Client: What surface does this nanobody cover on its target, the ferredoxin subunit of methanesulfonate monooxygenase?

Consultant: A patch of loops and neighbouring strands, with charged and hydrophobic side chains close together. Every structure and binding outcome here is computed, not measured.

Client: The target sequence is: MNADDPTWSKLCSLAELKEDALHPMEIDGIPVLVVNGRDKRLVIPRSCPHMANSLAEGAFDGHVLTCTKHLWQWSIDEGGEPVGMAEAPLLCYETLESNGELFCRAATELKYEHEDDDA

The starting nanobody is: QVQLQESGGGLVQAGGSLRLSCVASGRSISDDTVVWFRQAPGKERKFVAAIRDTLIVYAESVKGRFTISRDNAKNTVHLQMNSLKPEDTAVYYCHSTDLETDNEYWGKGTQVTVSS

Consultant: Numbering runs sequentially along each chain, without an antibody scheme. Initially, binder Asp102 and Glu104 in CDR3 form salt bridges with target Lys69, while CDR2 lies against target Leu71. Each candidate is built on and compared with the reference, the best design so far.

Client: True or false: a candidate with Ala50→Arg, Ile51→Asn, Thr97→Ser and Asp102→Asn binds about as well as the start?

Consultant: False; predicted binding is far worse, with no reliable pose. Binder Ala50 sits against target Leu71, where a long, charged arginine may not fit, but the four substitutions cannot be separated.

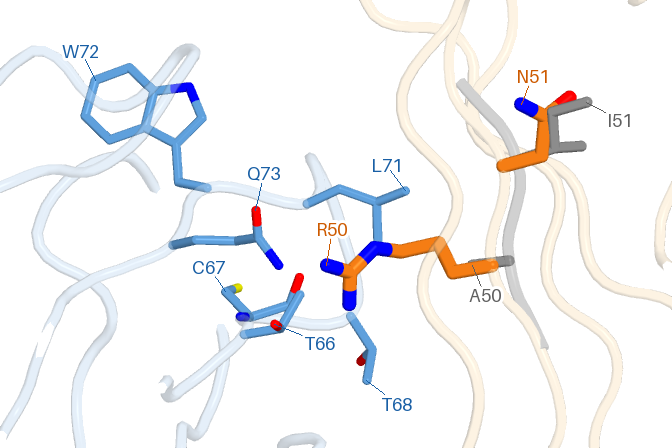
Ala50→Arg and Ile51→Asn overlaid on the reference pose near target Thr68 and Leu71, with old side chains gray, new ones orange and target residues blue. These views use one predicted model apiece and draw its polar contacts as dashes; some don't hold up in repeat predictions, and the text doesn't count them.

Client: Would Val57→Leu with Asp102→Asn hurt the grip?

Consultant: Yes, it is predicted to weaken. Binder Val57 touches target Thr66, and a neutral 102 cannot keep the salt bridge to target Lys69. Without a dependable pose, the cause stays uncertain.

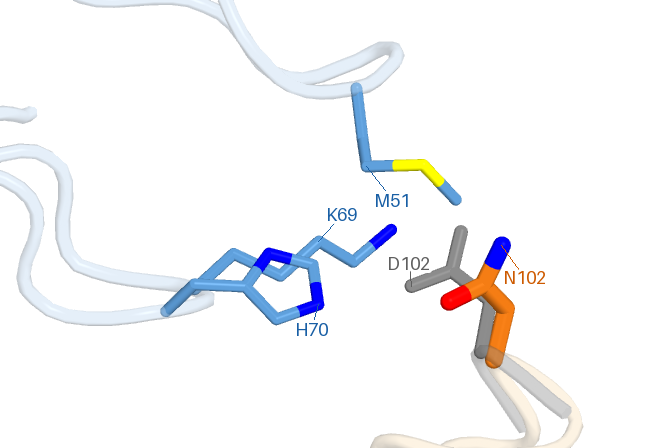
Asp102→Asn overlaid on the reference pose near target Met51, Lys69 and His70.

Client: If we swap in Asp98→Glu, Thr101→Asn and Asp102→Asn, does it hold differently?

Consultant: Yes, far better in the model, and this becomes the reference. Binder 98 and 101, previously without steady contact, now make backbone hydrogen bonds to target His70. Binder Asn102 trades its salt bridge for contact with target Met51, a hydrogen bond to the Ala52 backbone and a backbone bond to Lys69. Together they seem to seat CDR3 better.

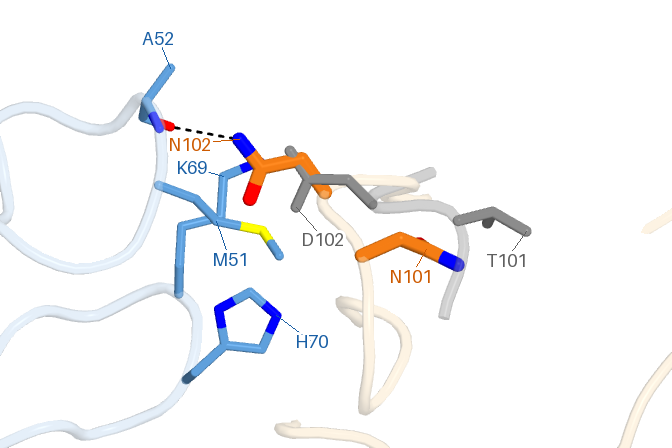
Asp102→Asn and Thr101→Asn beside target Met51, Ala52, Lys69 and His70.

Client: Does binding get worse or better with Thr33→Ser and Leu99→Gln?

Consultant: Better, by prediction, so both are carried forward. In CDR1, the smaller Ser33 keeps the hydrogen bond to the target's Lys69 backbone and the contact with Leu71, while binder Asn102 gains a bond to Lys69. Binder 99 only grazes target His70 either way; a polar residue may suit so loose a position.

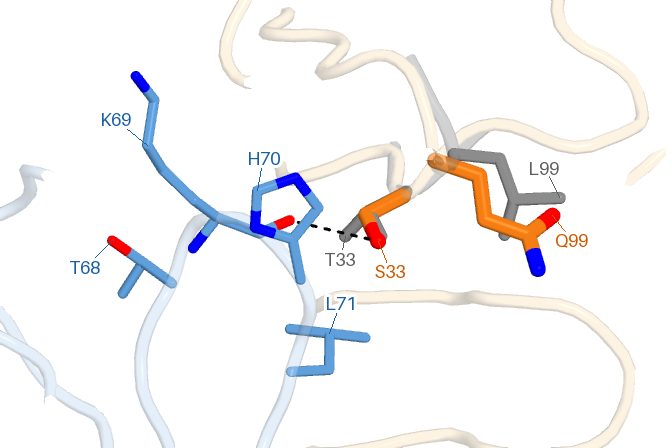
Thr33→Ser and Leu99→Gln near target Lys69, His70 and Leu71.

Client: Do Arg52→Lys, Leu55→Phe, Val57→Leu and Glu104→Asp reduce the hold?

Consultant: No, the modelled hold is firmer, making this the reference. In CDR2, Lys52 loses arginine's bond to the target's His70 backbone but stays against Met85. Binder Phe55 covers target Leu71 and Gln73, and binder Leu57 rests on Thr66, which valine had come to barely reach. The shorter Asp104 keeps the salt bridge to target Lys69, and binder His95 now meets that lysine too. Closer packing may explain the gain.

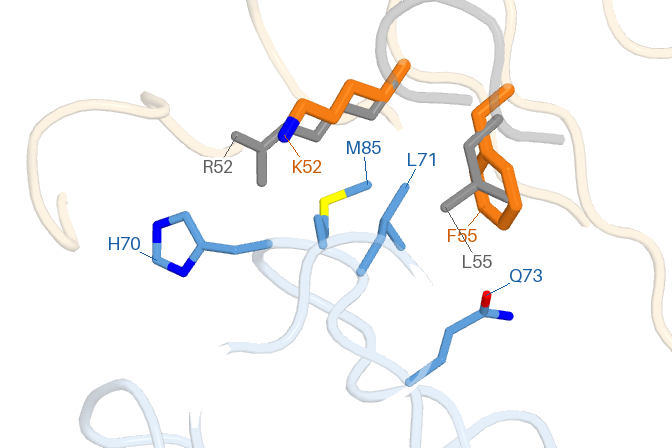
Arg52→Lys and Leu55→Phe beside target His70, Leu71, Gln73 and Met85.

Client: Do Lys52→Arg, Leu57→Val and Gln99→Leu reduce affinity?

Consultant: Yes, predicted affinity falls. Binder Arg52 recovers its bond to the target's His70 backbone, but Val57 hardly reaches target Thr66, and Leu99 adds no contact. An extra hydrogen bond does not guarantee improvement.

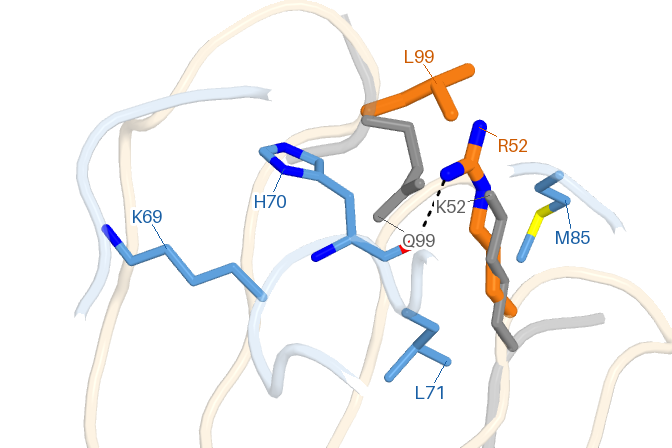
Lys52→Arg and Gln99→Leu near target His70, Leu71 and Met85.

Client: Ser33→Leu, Glu98→Asn and Asn101→Val leave binding about equal: true or false?

Consultant: False; the prediction is far worse and settles on no trustworthy pose. Leucine lacks the hydroxyl that binder Ser33 offers the target's Lys69 backbone, and both CDR3 residues bonded to target His70 change. Any of these could matter.

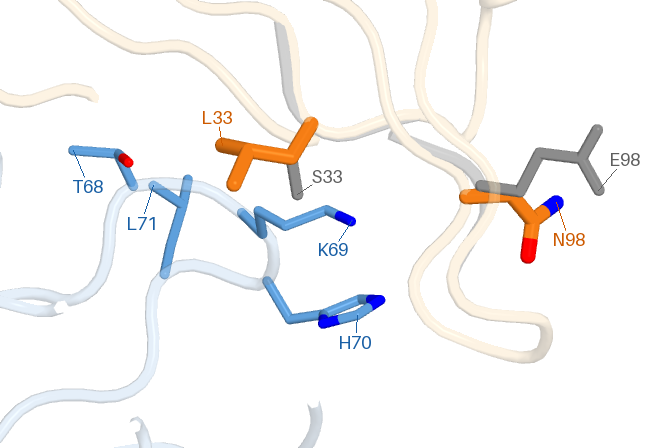
Ser33→Leu and Glu98→Asn overlaid on the reference pose near target Lys69, His70 and Leu71.

Client: Would Gln99→Leu with Asn102→Asp hurt the grip?

Consultant: Yes, a weaker grip is expected. Binder Asp102 keeps its backbone bond to target Lys69 but loses the other bond there and the one to Ala52. Asparagine's amide can donate hydrogen bonds, unlike a carboxylate, though Leu99 may also contribute.

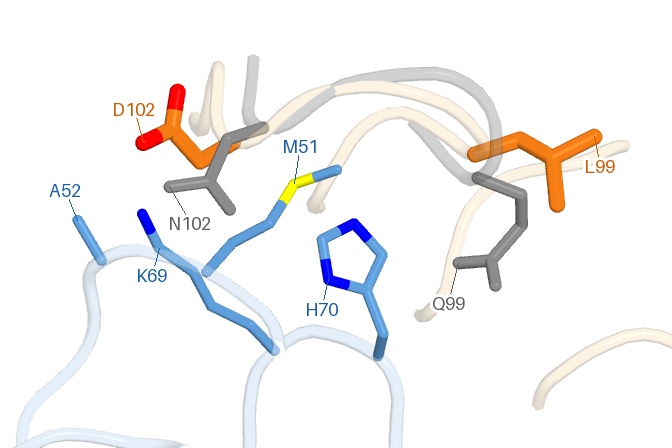
Asn102→Asp and Gln99→Leu near target Met51, Ala52, Lys69 and His70.

Client: With Asn101→Thr, Asn102→Asp and Asp104→Glu swapped in, does the hold change?

Consultant: Yes, the computed hold is far weaker. Binder Thr101 still bonds to target His70. The salt bridge to target Lys69 passes from binder 104 to 102, while the bond to target Ala52 disappears. Apparently, where the charge sits matters.

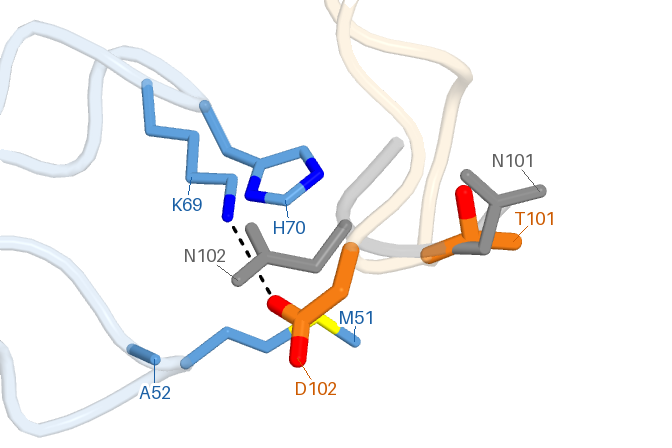
Asn102→Asp and Asn101→Thr beside target Met51, Ala52, Lys69 and His70.

Client: Worse or better with Val35→Thr, Phe55→Tyr, Gln99→Thr and Asn102→Met?

Consultant: Far worse, the model suggests, and the binder shifts. Its Met102 touches target Met51, Asn53 and Lys69 but makes none of asparagine's hydrogen bonds. Binder Tyr55 leaves target Leu71 for Gly84 and Met85, and the framework salt bridge from binder Arg45 to target Glu57 breaks.

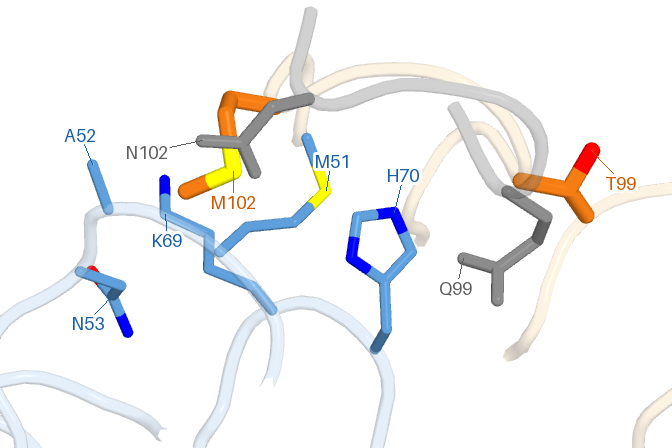
Asn102→Met and Gln99→Thr near target Met51, Asn53, Lys69 and His70.

Client: Do Asn101→Tyr and Asp104→Ile loosen the hold?

Consultant: Yes, greatly, in the prediction. The pose moves, binder Tyr101 loses the bond to target His70, and Ile104 merely brushes target Glu57. A hydrocarbon side chain cannot replace the charge pairing with target Lys69.

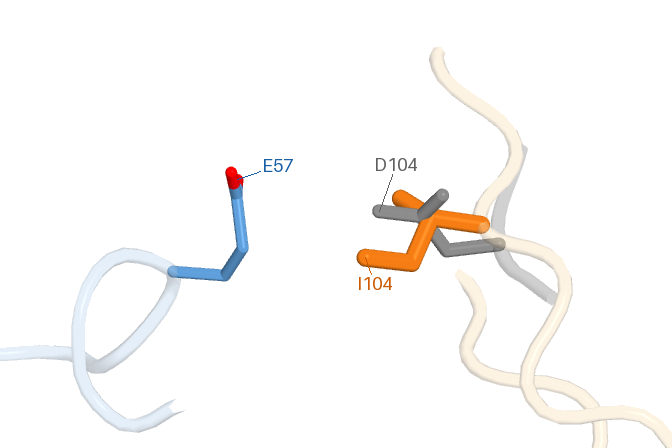
Asp104→Ile near target Glu57, with the old binder overlaid on the new pose.

Client: Do Ser33→Lys, Thr97→Gly and Glu98→Ile reduce affinity?

Consultant: Yes, predicted affinity drops sharply, and no convincing pose emerges. Binder Lys33 would bring bulk and like charge toward target Lys69, while glycine removes the side chain that binder Thr97 lays against Lys69 and His70. Both explanations are tentative.

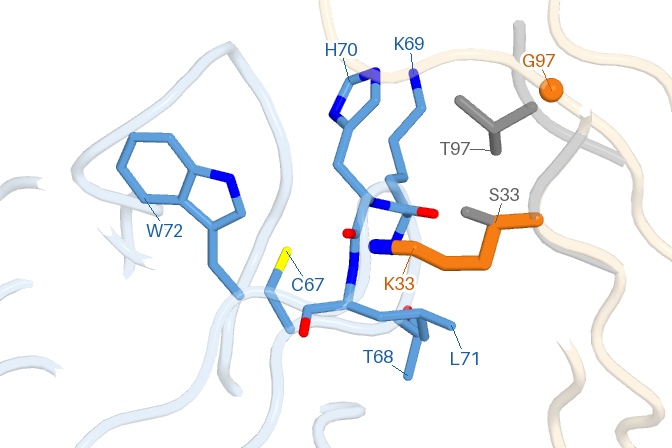
Ser33→Lys and Thr97→Gly overlaid on the reference pose near target Lys69, His70 and Leu71.

Client: True or false: Leu57→Val with Gln99→Leu matches the reference?

Consultant: False; modelled binding is worse. Binder Val57 again falls short of target Thr66, and Leu99 just skims His70. So this pair costs something even without the arginine at binder 52.

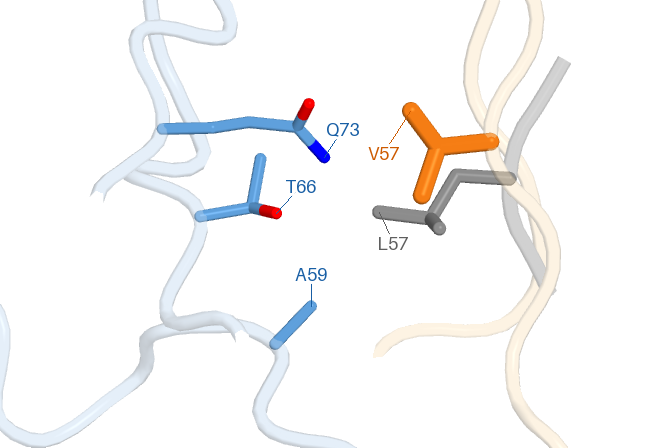
Leu57→Val near target Ala59, Thr66 and Gln73.

Client: Would Gln99→His and Asn102→Glu hurt the grip?

Consultant: Yes, it should weaken, by prediction. Binder His99 has no steady contact. Glu102 retains the bond to target Ala52 and its backbone bond to Lys69, but loses the packing and second bond at that lysine, perhaps because it is too long.

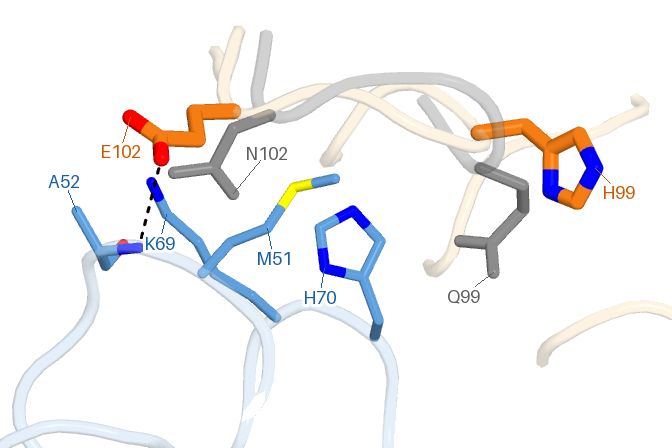
Asn102→Glu and Gln99→His near target Met51, Ala52, Lys69 and His70.

Client: If we swap in Lys52→Leu, Leu57→His, Asn101→Thr and Asn102→Phe, is the hold different?

Consultant: Yes, it is predicted to be much poorer, in a shifted pose. Binder Leu52 still meets target Met85, but His57 moves from target Thr66 to Gln73. Binder Phe102 lies against target Met51 and His70, and the hydrogen bonds from both 101 and 102 vanish.

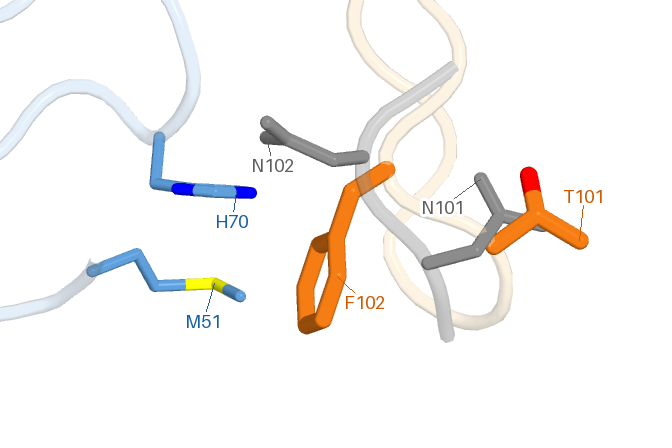
Asn102→Phe and Asn101→Thr near target Met51 and His70, with the old binder overlaid on the new pose.

Client: Is binding worse or better with Asn102→Trp and Asp104→Thr?

Consultant: Far worse, as computed, and the binder is displaced. Its Trp102 touches target Met51, Asn53 and Lys69 without hydrogen bonding, and Thr104 loses Lys69 altogether. Bulk seems a poor replacement for these polar links.

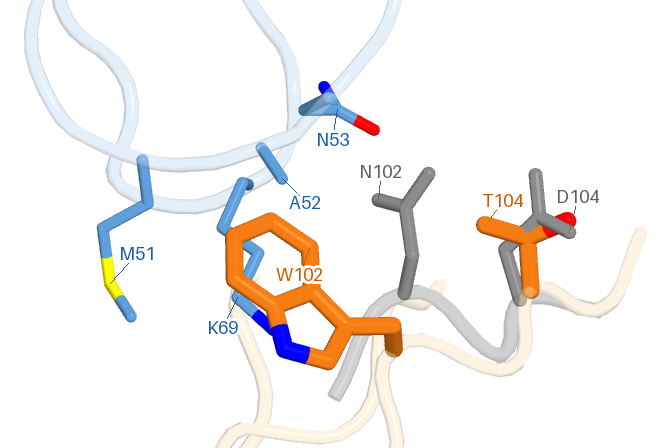
Asn102→Trp and Asp104→Thr near target Met51, Asn53 and Lys69, with the old binder overlaid on the new pose.

Client: Do Ser33→Pro, Phe55→Leu, Leu57→Glu and Asp104→Asn reduce the hold?

Consultant: Yes, the expected hold is far weaker, with no credible pose to inspect. The set removes the binder's hydroxyl at 33 and its charge at 104, both directed at target Lys69, and puts a charge where Leu57 meets target Thr66.

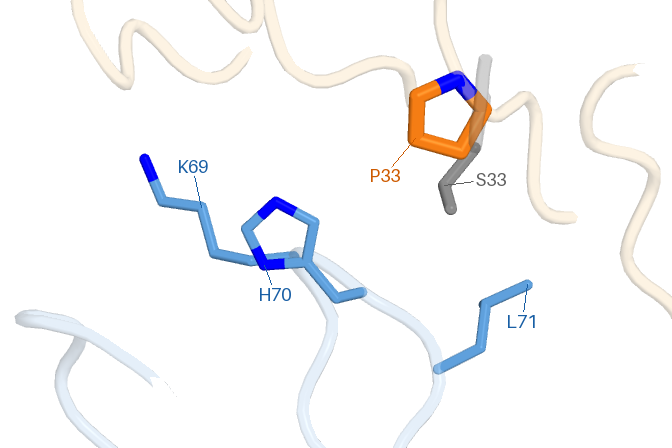
Ser33→Pro near target Lys69, His70 and Leu71.

Client: Do Val34→Met, Leu57→Val and Asp104→Glu reduce affinity?

Consultant: Yes, predicted affinity falls steeply. Binder 34 has no steady target contact either way, and Val57 loosens at target Thr66. Glu104 keeps the salt bridge, but target Lys69 loses its packing with binder 104 and His95 and a bond from Asn102. These modest changes may not explain so large a drop.

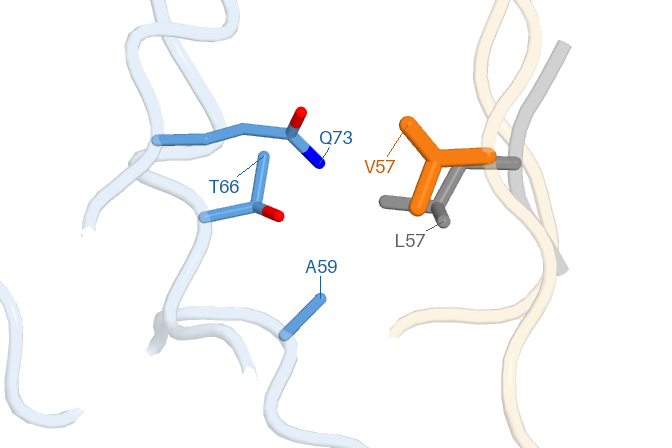
Leu57→Val beside target Ala59, Thr66 and Gln73.

Client: Ser33→Glu, Lys52→Arg and Leu57→Ile bind about like the reference: true or false?

Consultant: False; the model rates it far worse. Binder Glu33 bonds to the target's backbone at Leu71 instead of Lys69, Arg52 scarcely reaches target Met85, and Ile57 leaves Thr66. The longer residue at 33 may help push the binder into this shifted pose.

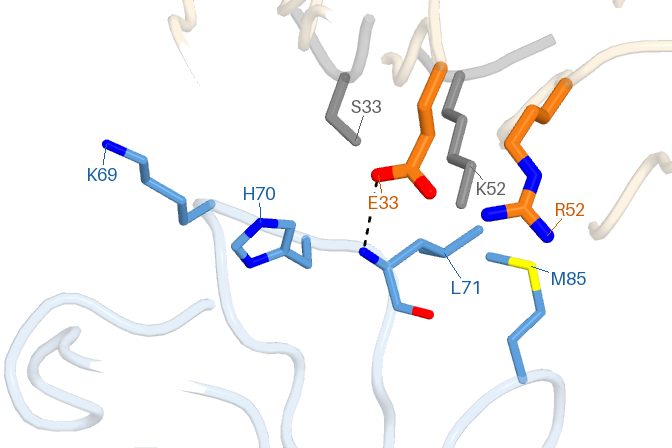
Ser33→Glu and Lys52→Arg near target Lys69, His70, Leu71 and Met85.

Client: Which design comes out best overall?

Consultant: The reference carrying Thr33→Ser, Arg52→Lys, Leu55→Phe, Val57→Leu, Asp98→Glu, Leu99→Gln, Thr101→Asn, Asp102→Asn and Glu104→Asp. It is predicted to bind far better than the start, with a confidently modelled interface.

Its sequence is: QVQLQESGGGLVQAGGSLRLSCVASGRSISDDSVVWFRQAPGKERKFVAAIKDTFILYAESVKGRFTISRDNAKNTVHLQMNSLKPEDTAVYYCHSTEQENNNDYWGKGTQVTVSS

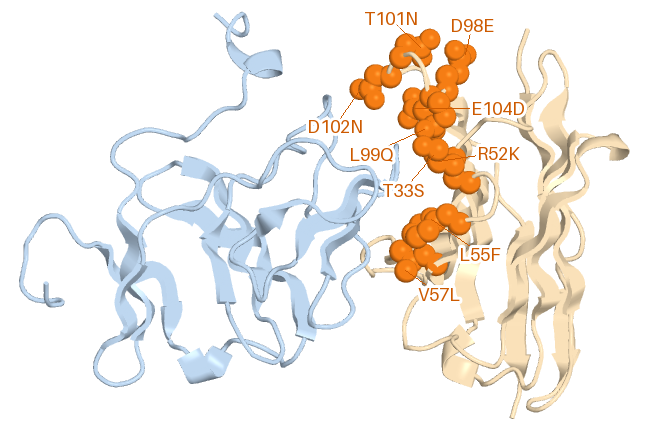
The final complex, target pale blue and binder pale orange, with side chains that differ from the start as orange spheres.

Client: What does this target want from a binder?

Consultant: The predictions favor a precise polar fit around target Lys69 and His70: a small hydroxyl at binder 33, backbone bonds from Glu98 and Asn101, an amide at 102 and a short acid at 104, with His95 and Thr97 packed alongside. Next to that, they favor binder Ala50 and Phe55 on target Leu71, Leu57 on Thr66 and Lys52 on Met85, with the framework's Arg45 paired to target Glu57.

They disfavor larger residues at binder 33, acids or bulky hydrophobes at 102, a return to leucine at 99 or valine at 57, and losing the charge at 104. Since the substitutions always come in groups, each single preference remains an inference.